# Reading a minibinder's interface with a SlyX homolog

Our target is the protein SlyX homolog from Rhodospirillales: MPSALESRLIDLESRLTHQEAMVDDLSDVIAAQDRTIARLVVQIRHLAGALRDVELGSIGSPADDKPPPHY

We start from this 93-residue minibinder: SSSRERYREAVREIISTLQDSASHFERARRRIARRSADVDDDDANAAIIVIARTEIAINIIIIGLAEYLGDDGVVRRARRERREAERVVAALR

Folding the sequences together gives this model.
């Protein structure tokens, strides 16, 4: 049978392990959020380019069957 | 209408990135919840609420983009995901 002090140490170590797992999960969330933000920056630049291409196509030719969105 | 199709493809790529992010957050939130299932853990509950609120915000954005594209299937799914995350926040508030 562990002593009262040994039992408290076992409990504290268990709590520390649970908190470390929580920190790991939150770190994973933060890292994933950072990657998502970086990807969105690139994709928004691509969207801006696609919008400019639609606007340039409208200036040069009426061949498009729909005018570009107005923002 | 190749210009329109290119523009719509760019919007769909953004939706896909947002959907992947929301799924990742949902999985992370569920892991935290499972670890804390037998214990009243205020820190775990606070983390779950923050993550769920992020999912709500992401799905609001997806709804707007999908409505713009006229993609009713994506709109319905994102509304369902939003409601689920809102229920999580309400349960833990």
């Amino acid at each position: 049978m562990p002593s009262a002090l040994e039992s408290r140490l076992i409990d504290l170590e268990s709590r520390l392990t649970h908190q470390e797992a929580m920190v790991d999960d939150l770190s994973d969330v933060i890292a994933a959020q950072d990657r998502t933000i970086a990807r969105l920056v690139v994709q928004i630049r691509h969207l801006a380019g696609a919008l400019r291409d639609v606007e340039l196509g409208s200036i040069g030719s009426p061949a498009d069957d729909k005018p570009p969105p107005h923002y | 209408s190749s210009s329109r199709e290119r523009y719509r493809e760019a919007v769909r790529e953004i939706i896909s990135t947002l959907q992947d992010s929301a799924s990742h957050f949902e999985r992370a939130r569920r892991r935290i919840a499972r670890r804390s299932a037998d214990v009243d853990d205020d820190d775990a509950n606070a983390a779950i609420i923050v993550i769920a609120r992020t999912e709500i915000a992401i799905n609001i954005i997806i709804i707007g983009l999908a409505e713009y594209l006229g993609d009713d299937g994506v709109v319905r799914r994102a509304r369902r995901e939003r409601r689920e995350a809102e229920r999580v926040v309400a349960a833990l508030r």

The site is a long helical stretch of the target, from H18 to V54. One end carries the acidic D25 and D28 beside the hydrophobic M22, L26 and V29. The middle mixes T36 and Q43 with L40, and the far end offers L47, A50, L51 and V54 next to the acidic D53. The binder's first helix lies along this stretch, running in the opposite direction.

Every structure and every effect on binding here is predicted by computer, with nothing measured. At each step we make substitutions in the binder and compare the result with the baseline, the best design so far.

## Along the first helix

We begin with A to L at position 10, I to W at position 14 and F to S at position 25, and get a poorer predicted binder. In the baseline, A10 and I14 meet the target's L47, I14 also meets its Q43, and F25 covers its V29 and Q33. The variant cannot be placed reliably on the target, so crowding near L47 and lost cover over V29 are only possible explanations.

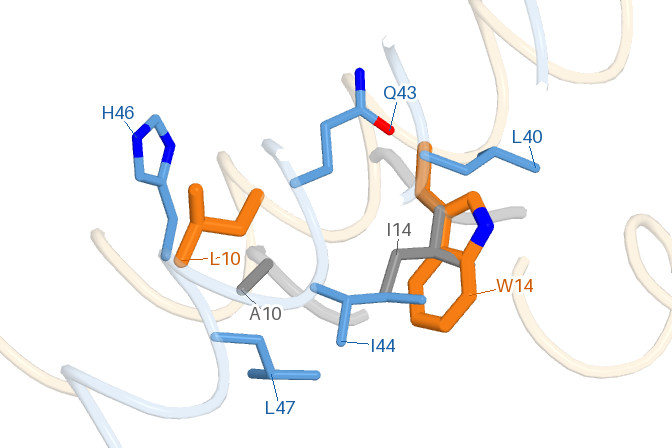
I to W at position 14 and A to L at position 10, with old side chains gray, new ones orange, and target residues, including Q43 and L47, blue. The close-ups each come from a single predicted structure, whose polar contacts are dashed; the text goes by what most predictions agree on, which may be fewer bonds.

Now take A to L at position 10 alone. Predicted binding is about the same. Leucine keeps the target's L47 and reaches its H46, while contacts with its V54 and M22 drop away elsewhere. We keep alanine, and infer that the previous loss involved position 14, position 25 or both.

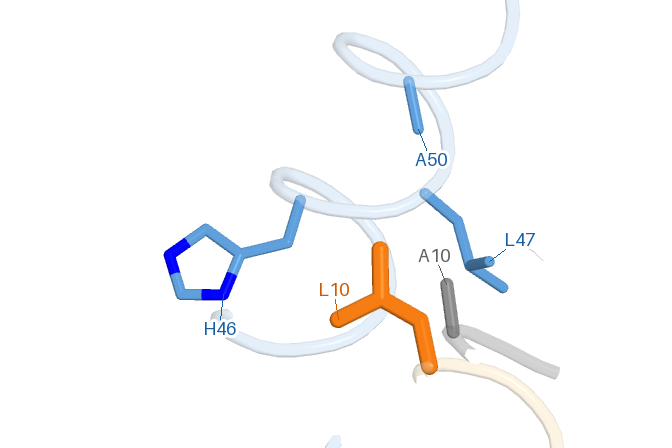
A to L at position 10, beside target H46, L47 and A50.

The next step combines S to N at position 1, Y to D at position 7 and L to I at position 18. This is a poorer predicted binder. The binder's S1 only grazes the target, but Y7 lies against target L47 and L51, and L18 against target L40. No dependable arrangement emerges, though a short, charged aspartate seems an awkward neighbour for leucines.

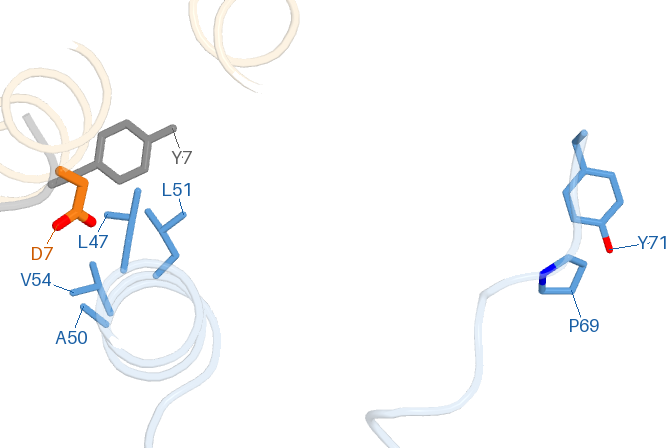
Y to D at position 7, near target L47, A50, L51 and V54.

With R to K at position 6, V to Y at position 11 and A to I at position 44, the design becomes a far poorer predicted binder. Beforehand, R6 forms a salt bridge with target D53, V11 touches target L47, and A44, on the second helix, skims target M22. Lysine has less reach and the other replacements add bulk, but the new complex is too uncertain to tell us which matters.

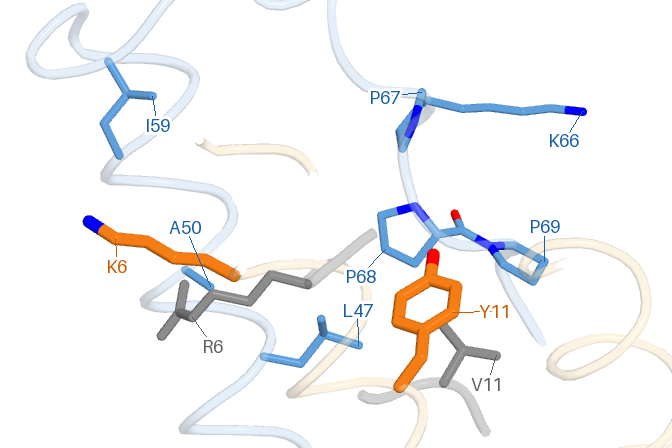
R to K at position 6 and V to Y at position 11, with target residues including L47 and A50.

We try T to L at position 17, A to M at position 28 and I to E at position 32. Predicted binding is far poorer. The original T17 rests on target L40 and hydrogen-bonds to target Q43, A28 brushes target V29, and I32 sits against target M22 and D25. We have no trustworthy new pose, but leucine lacks threonine's hydroxyl, and glutamate might repel the target's D25.

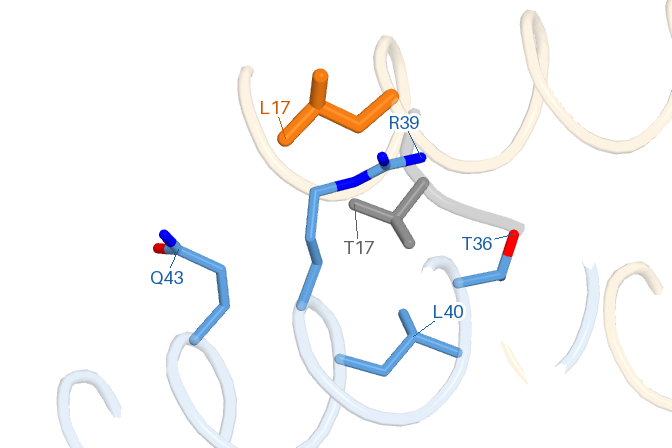
T to L at position 17, among target T36, R39, L40 and Q43.

Combining I to Y at position 14, A to M at position 28 and R to V at position 35 also gives a much poorer predicted binder. The baseline's R35 lies along target H18 and A21 and pairs with target D25. Valine cannot supply that salt bridge. Since the variant's placement is unresolved, the larger side chains at 14 and 28 remain suspects too.

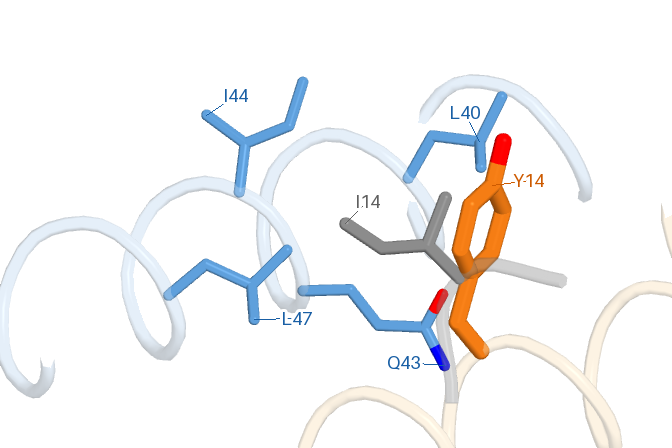
I to Y at position 14, with target L40, Q43, I44 and L47.

Next come H to K at position 24 and F to Y at position 25, which make a poorer predicted binder. In the baseline, H24 hydrogen-bonds to target D28 and touches target A32, next to where F25 meets target V29 and Q33. Lysine might seem a natural partner for aspartate, but the model settles on no reliable pose that would show such a pairing.

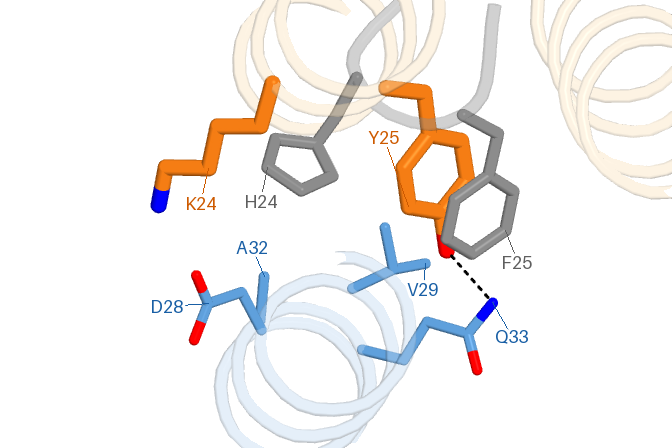
H to K at position 24 and F to Y at position 25, facing target D28, V29, A32 and Q33.

Pair A to M at position 28 with I to N at position 32, and we again have a poorer predicted binder. Its contacts are uncertain. Polar asparagine may be a weak replacement for isoleucine against target M22, or methionine may not fit near target V29. All three variants carrying M28 lose ground, although none tests it alone.

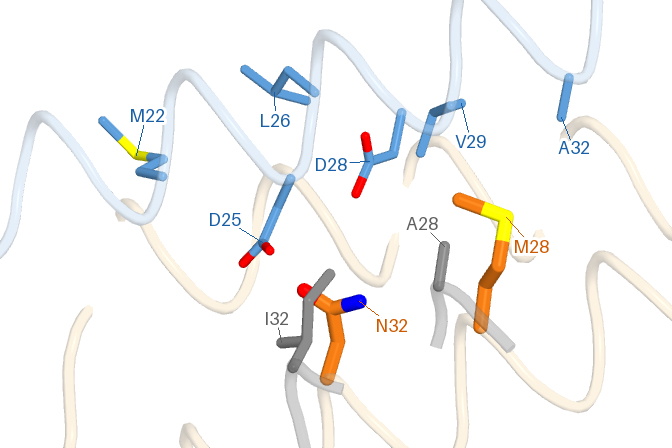
A to M at position 28 and I to N at position 32, near target M22, D25 and V29.

For T to H at position 17 with A to V at position 44, the outcome is a far poorer predicted binder. A histidine ring may not reproduce threonine's fit between target L40 and Q43, and valine adds bulk near target M22. Without a credible complex we cannot separate these ideas, and the starting design is still our baseline.

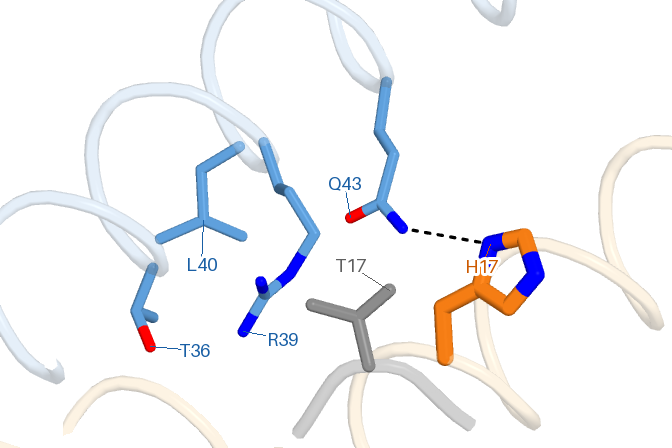
T to H at position 17, with target T36, R39, L40 and Q43.

## Facing the target's L26, L47 and L51

Here we make Y to E at position 7 and I to L at position 51. The result is a far better predicted binder. Where tyrosine touches target L47 and L51, glutamate keeps only L51, presumably through its carbon chain. On the binder's second helix, I51 only grazes target V29, whereas the new leucine settles against target L26.

The binder's I32 and A47 now reach L26 too, and its H24 meets V29, although its S21 leaves target T36 and its R31 loses the salt bridge to target D28. Better burial of L26 is a plausible explanation, but neither substitution is isolated. Both enter the baseline.

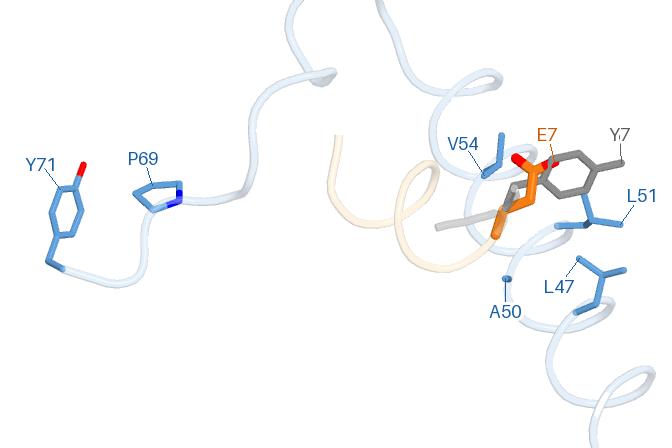
Y to E at position 7, near target L47, A50, L51 and V54.

From there, R to V at position 4, E to P at position 7 and H to S at position 24 leave predicted binding essentially unchanged. Proline, often tolerated near the start of a helix, touches target A50, L51 and V54. Meanwhile, position 4 lets go of V54, and serine scarcely reaches target V29 and A32. Gains and losses may cancel, and the baseline stays.

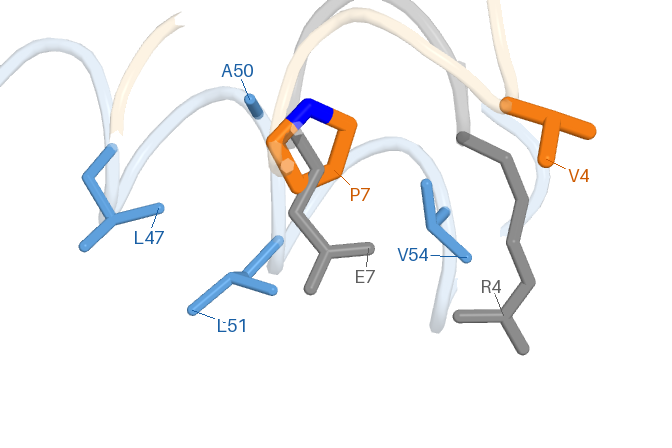
R to V at position 4 and E to P at position 7, with target L47, A50, L51 and V54.

We shorten two acids, with E to D at position 7 and E to D at position 13, and obtain a far poorer predicted binder. Position 13 keeps its backbone hydrogen bond to target Q43, while position 7 shifts from target L51 to L47. Nearby, the binder loses the R6 salt bridge to target D53, S3's contact with target V54 and V11's with target L47. Aspartate favors helices less than glutamate does, so this end of the helix may be disturbed.

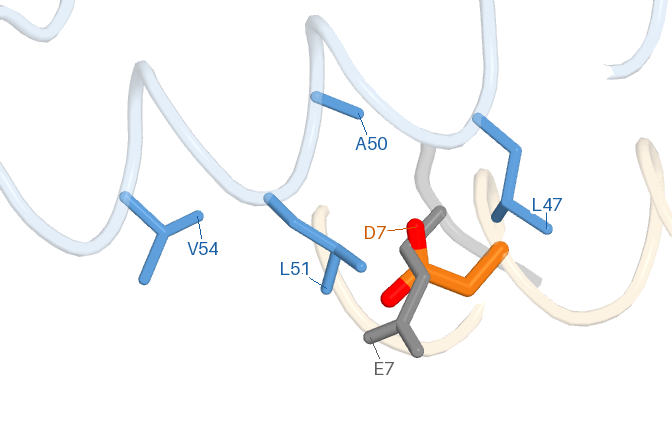
E to D at position 7, beside target L47, A50, L51 and V54.

## Around the target's glutamines

A single substitution, D to S at position 43, gives a comparable predicted binder. This second-helix aspartate only skims target Q19 and M22, and serine merely brushes M22. The binder's R35 gains a hydrogen bond to the backbone of target A21, with no evident benefit. We keep aspartate.

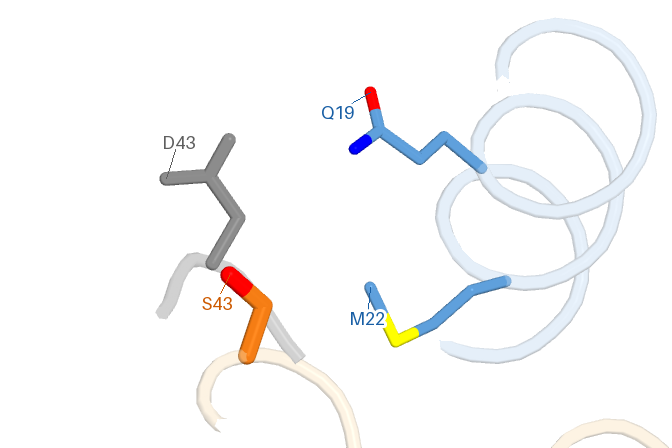
D to S at position 43, near target Q19 and M22.

Reversing a charge, E to R at position 13, makes little difference to predicted binding. The backbone hydrogen bond to target Q43 fades to a slight touch, while the binder's R35 bonds to the backbone of target A21 and its L51 reaches target V29. A negative charge seems dispensable here, though the baseline retains glutamate.

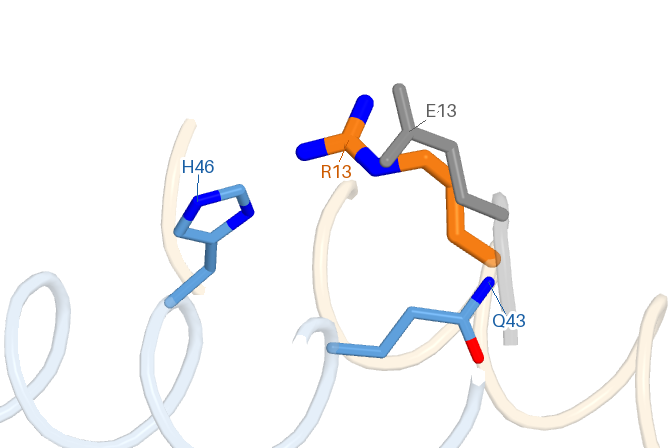
E to R at position 13, with target Q43 and H46.

What about F to Y at position 25 by itself? It is neither a better nor a poorer predicted binder. The ring stays on target V29 and tyrosine hydrogen-bonds to target Q33, while the binder's I32 leaves target L26. This casts suspicion on the lysine at 24 in the earlier pair, though that step had a different baseline. Phenylalanine stays.

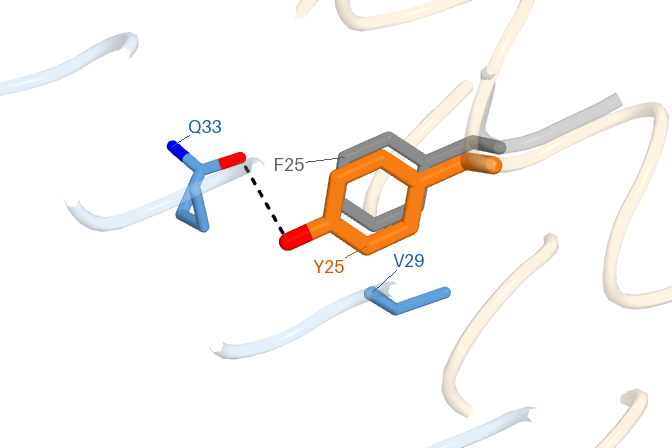
F to Y at position 25, against target V29 and Q33.

## The second helix and the tip of the first

Together, E to T at position 7 and D to L at position 43 produce a poorer predicted binder. Leucine makes a fuller contact with target M22, but threonine only brushes target L47, A50, L51 and V54. Looser packing at position 7 may outweigh the added contact, and neither substitution is kept.

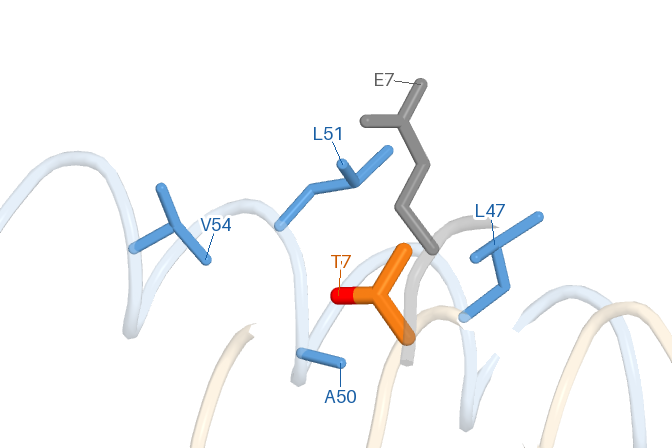
E to T at position 7, near target L47, A50, L51 and V54.

With T to E at position 54, we get a better predicted binder. Neither residue at this second-helix position holds a steady contact with the target. Elsewhere, the binder's S21 regains target T36 and its R35 bonds to the backbone of target A21, while its H24 and I32 part from target V29 and L26, respectively. These exchanges do not clearly explain the gain. Glutamate joins the baseline.

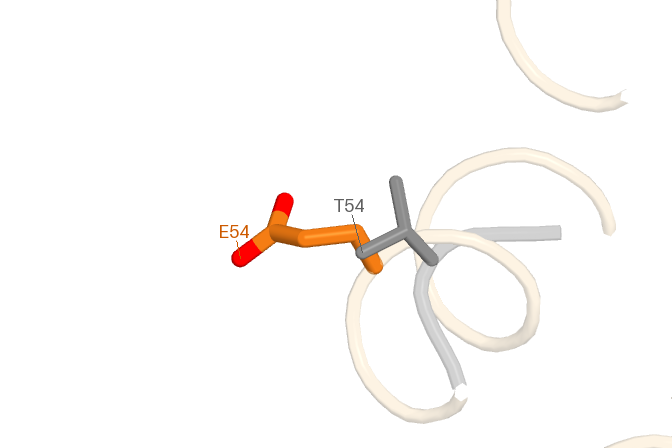
T to E at position 54, with no target residue close enough to draw.

Now we make S to P at position 3, E to V at position 7 and L to M at position 51. This is a better predicted binder. Proline keeps serine's contacts with target D53 and V54. Valine engages target L47 and A50 as well as L51, putting a hydrophobic side chain on a hydrophobic patch. Methionine trades target L26 for V29.

The binder's H24 also gains target V29 and a hydrogen bond to target D28, and its D41 bonds to target H18, while hydrogen bonds to target A21 and Q19 disappear. The credit belongs to the combination, and we carry all three substitutions forward.

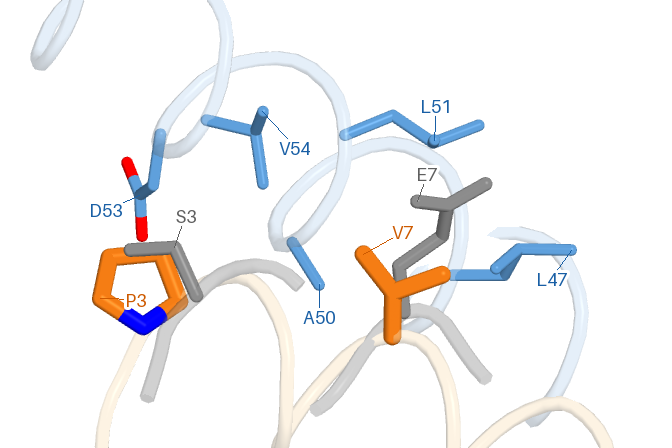
S to P at position 3 and E to V at position 7, with target L47, A50, L51, D53 and V54.

Taking V to A at position 7 with I to L at position 14 yields a poorer predicted binder. Alanine hardly reaches target L47, A50 and L51. Leucine keeps target Q43 but loses L47, and the binder's E13 loses its backbone hydrogen bond to Q43. Thinner packing around the target's L47 is a likely cause, and the baseline holds.

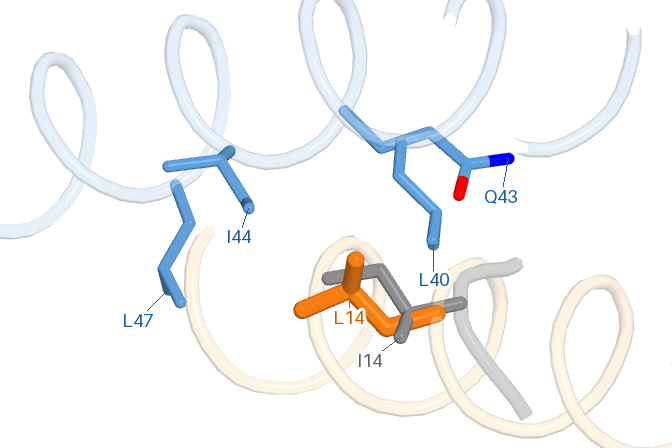
I to L at position 14, among target L40, Q43, I44 and L47.

## The interface as a whole

The best design of the series, a far better predicted binder than the start, carries P3, V7, M51 and E54 and has a confidently modelled interface: SSPRERVREAVREIISTLQDSASHFERARRRIARRSADVDDDDANAAIIVMAREEIAINIIIIGLAEYLGDDGVVRRARRERREAERVVAALR

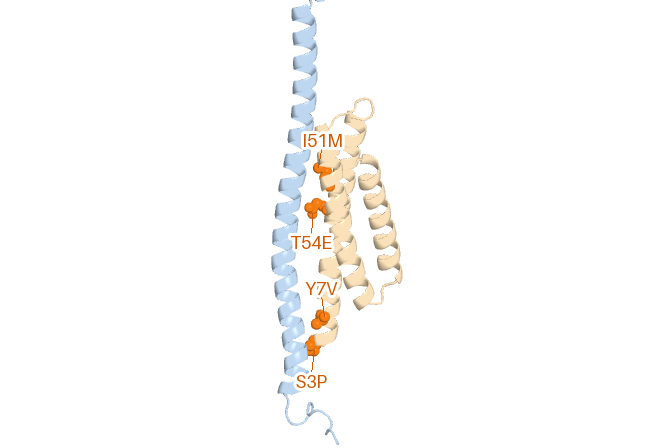
The final complex, with the target pale blue, the binder pale orange and side chains that differ from the start as orange spheres.

So what does this target want? The predictions favor hydrophobic cover over its L47, A50 and L51, supplied by the binder's V7, A10, V11 and I14. At position 7, valine appears in the best combination, glutamate and proline are workable, and aspartate, threonine and alanine appear only in poorer predicted binders, always alongside other substitutions. At the edge of that patch, the binder's P3 and R4 meet target V54, and its R6 pairs with target D53.

In the middle, the favored binder has a small hydrogen-bonding T17 for target Q43, L18 against target L40, H24 near target D28, and an aromatic F or Y at 25 over target V29. Further along, it offers the positive R31 and R35 to the target's acidic patch, I32 to target M22, and L or M at 51 toward target L26 or V29. Glutamate at binder position 54 is favored without any steady contact.

The predictions tolerate leucine at binder position 10, arginine at 13 and serine at 43. They disfavor combinations that put bulky residues at 11, 14, 28 or 44, replace T17, make position 32 polar or remove the charge at 35, although none of those changes is tested alone.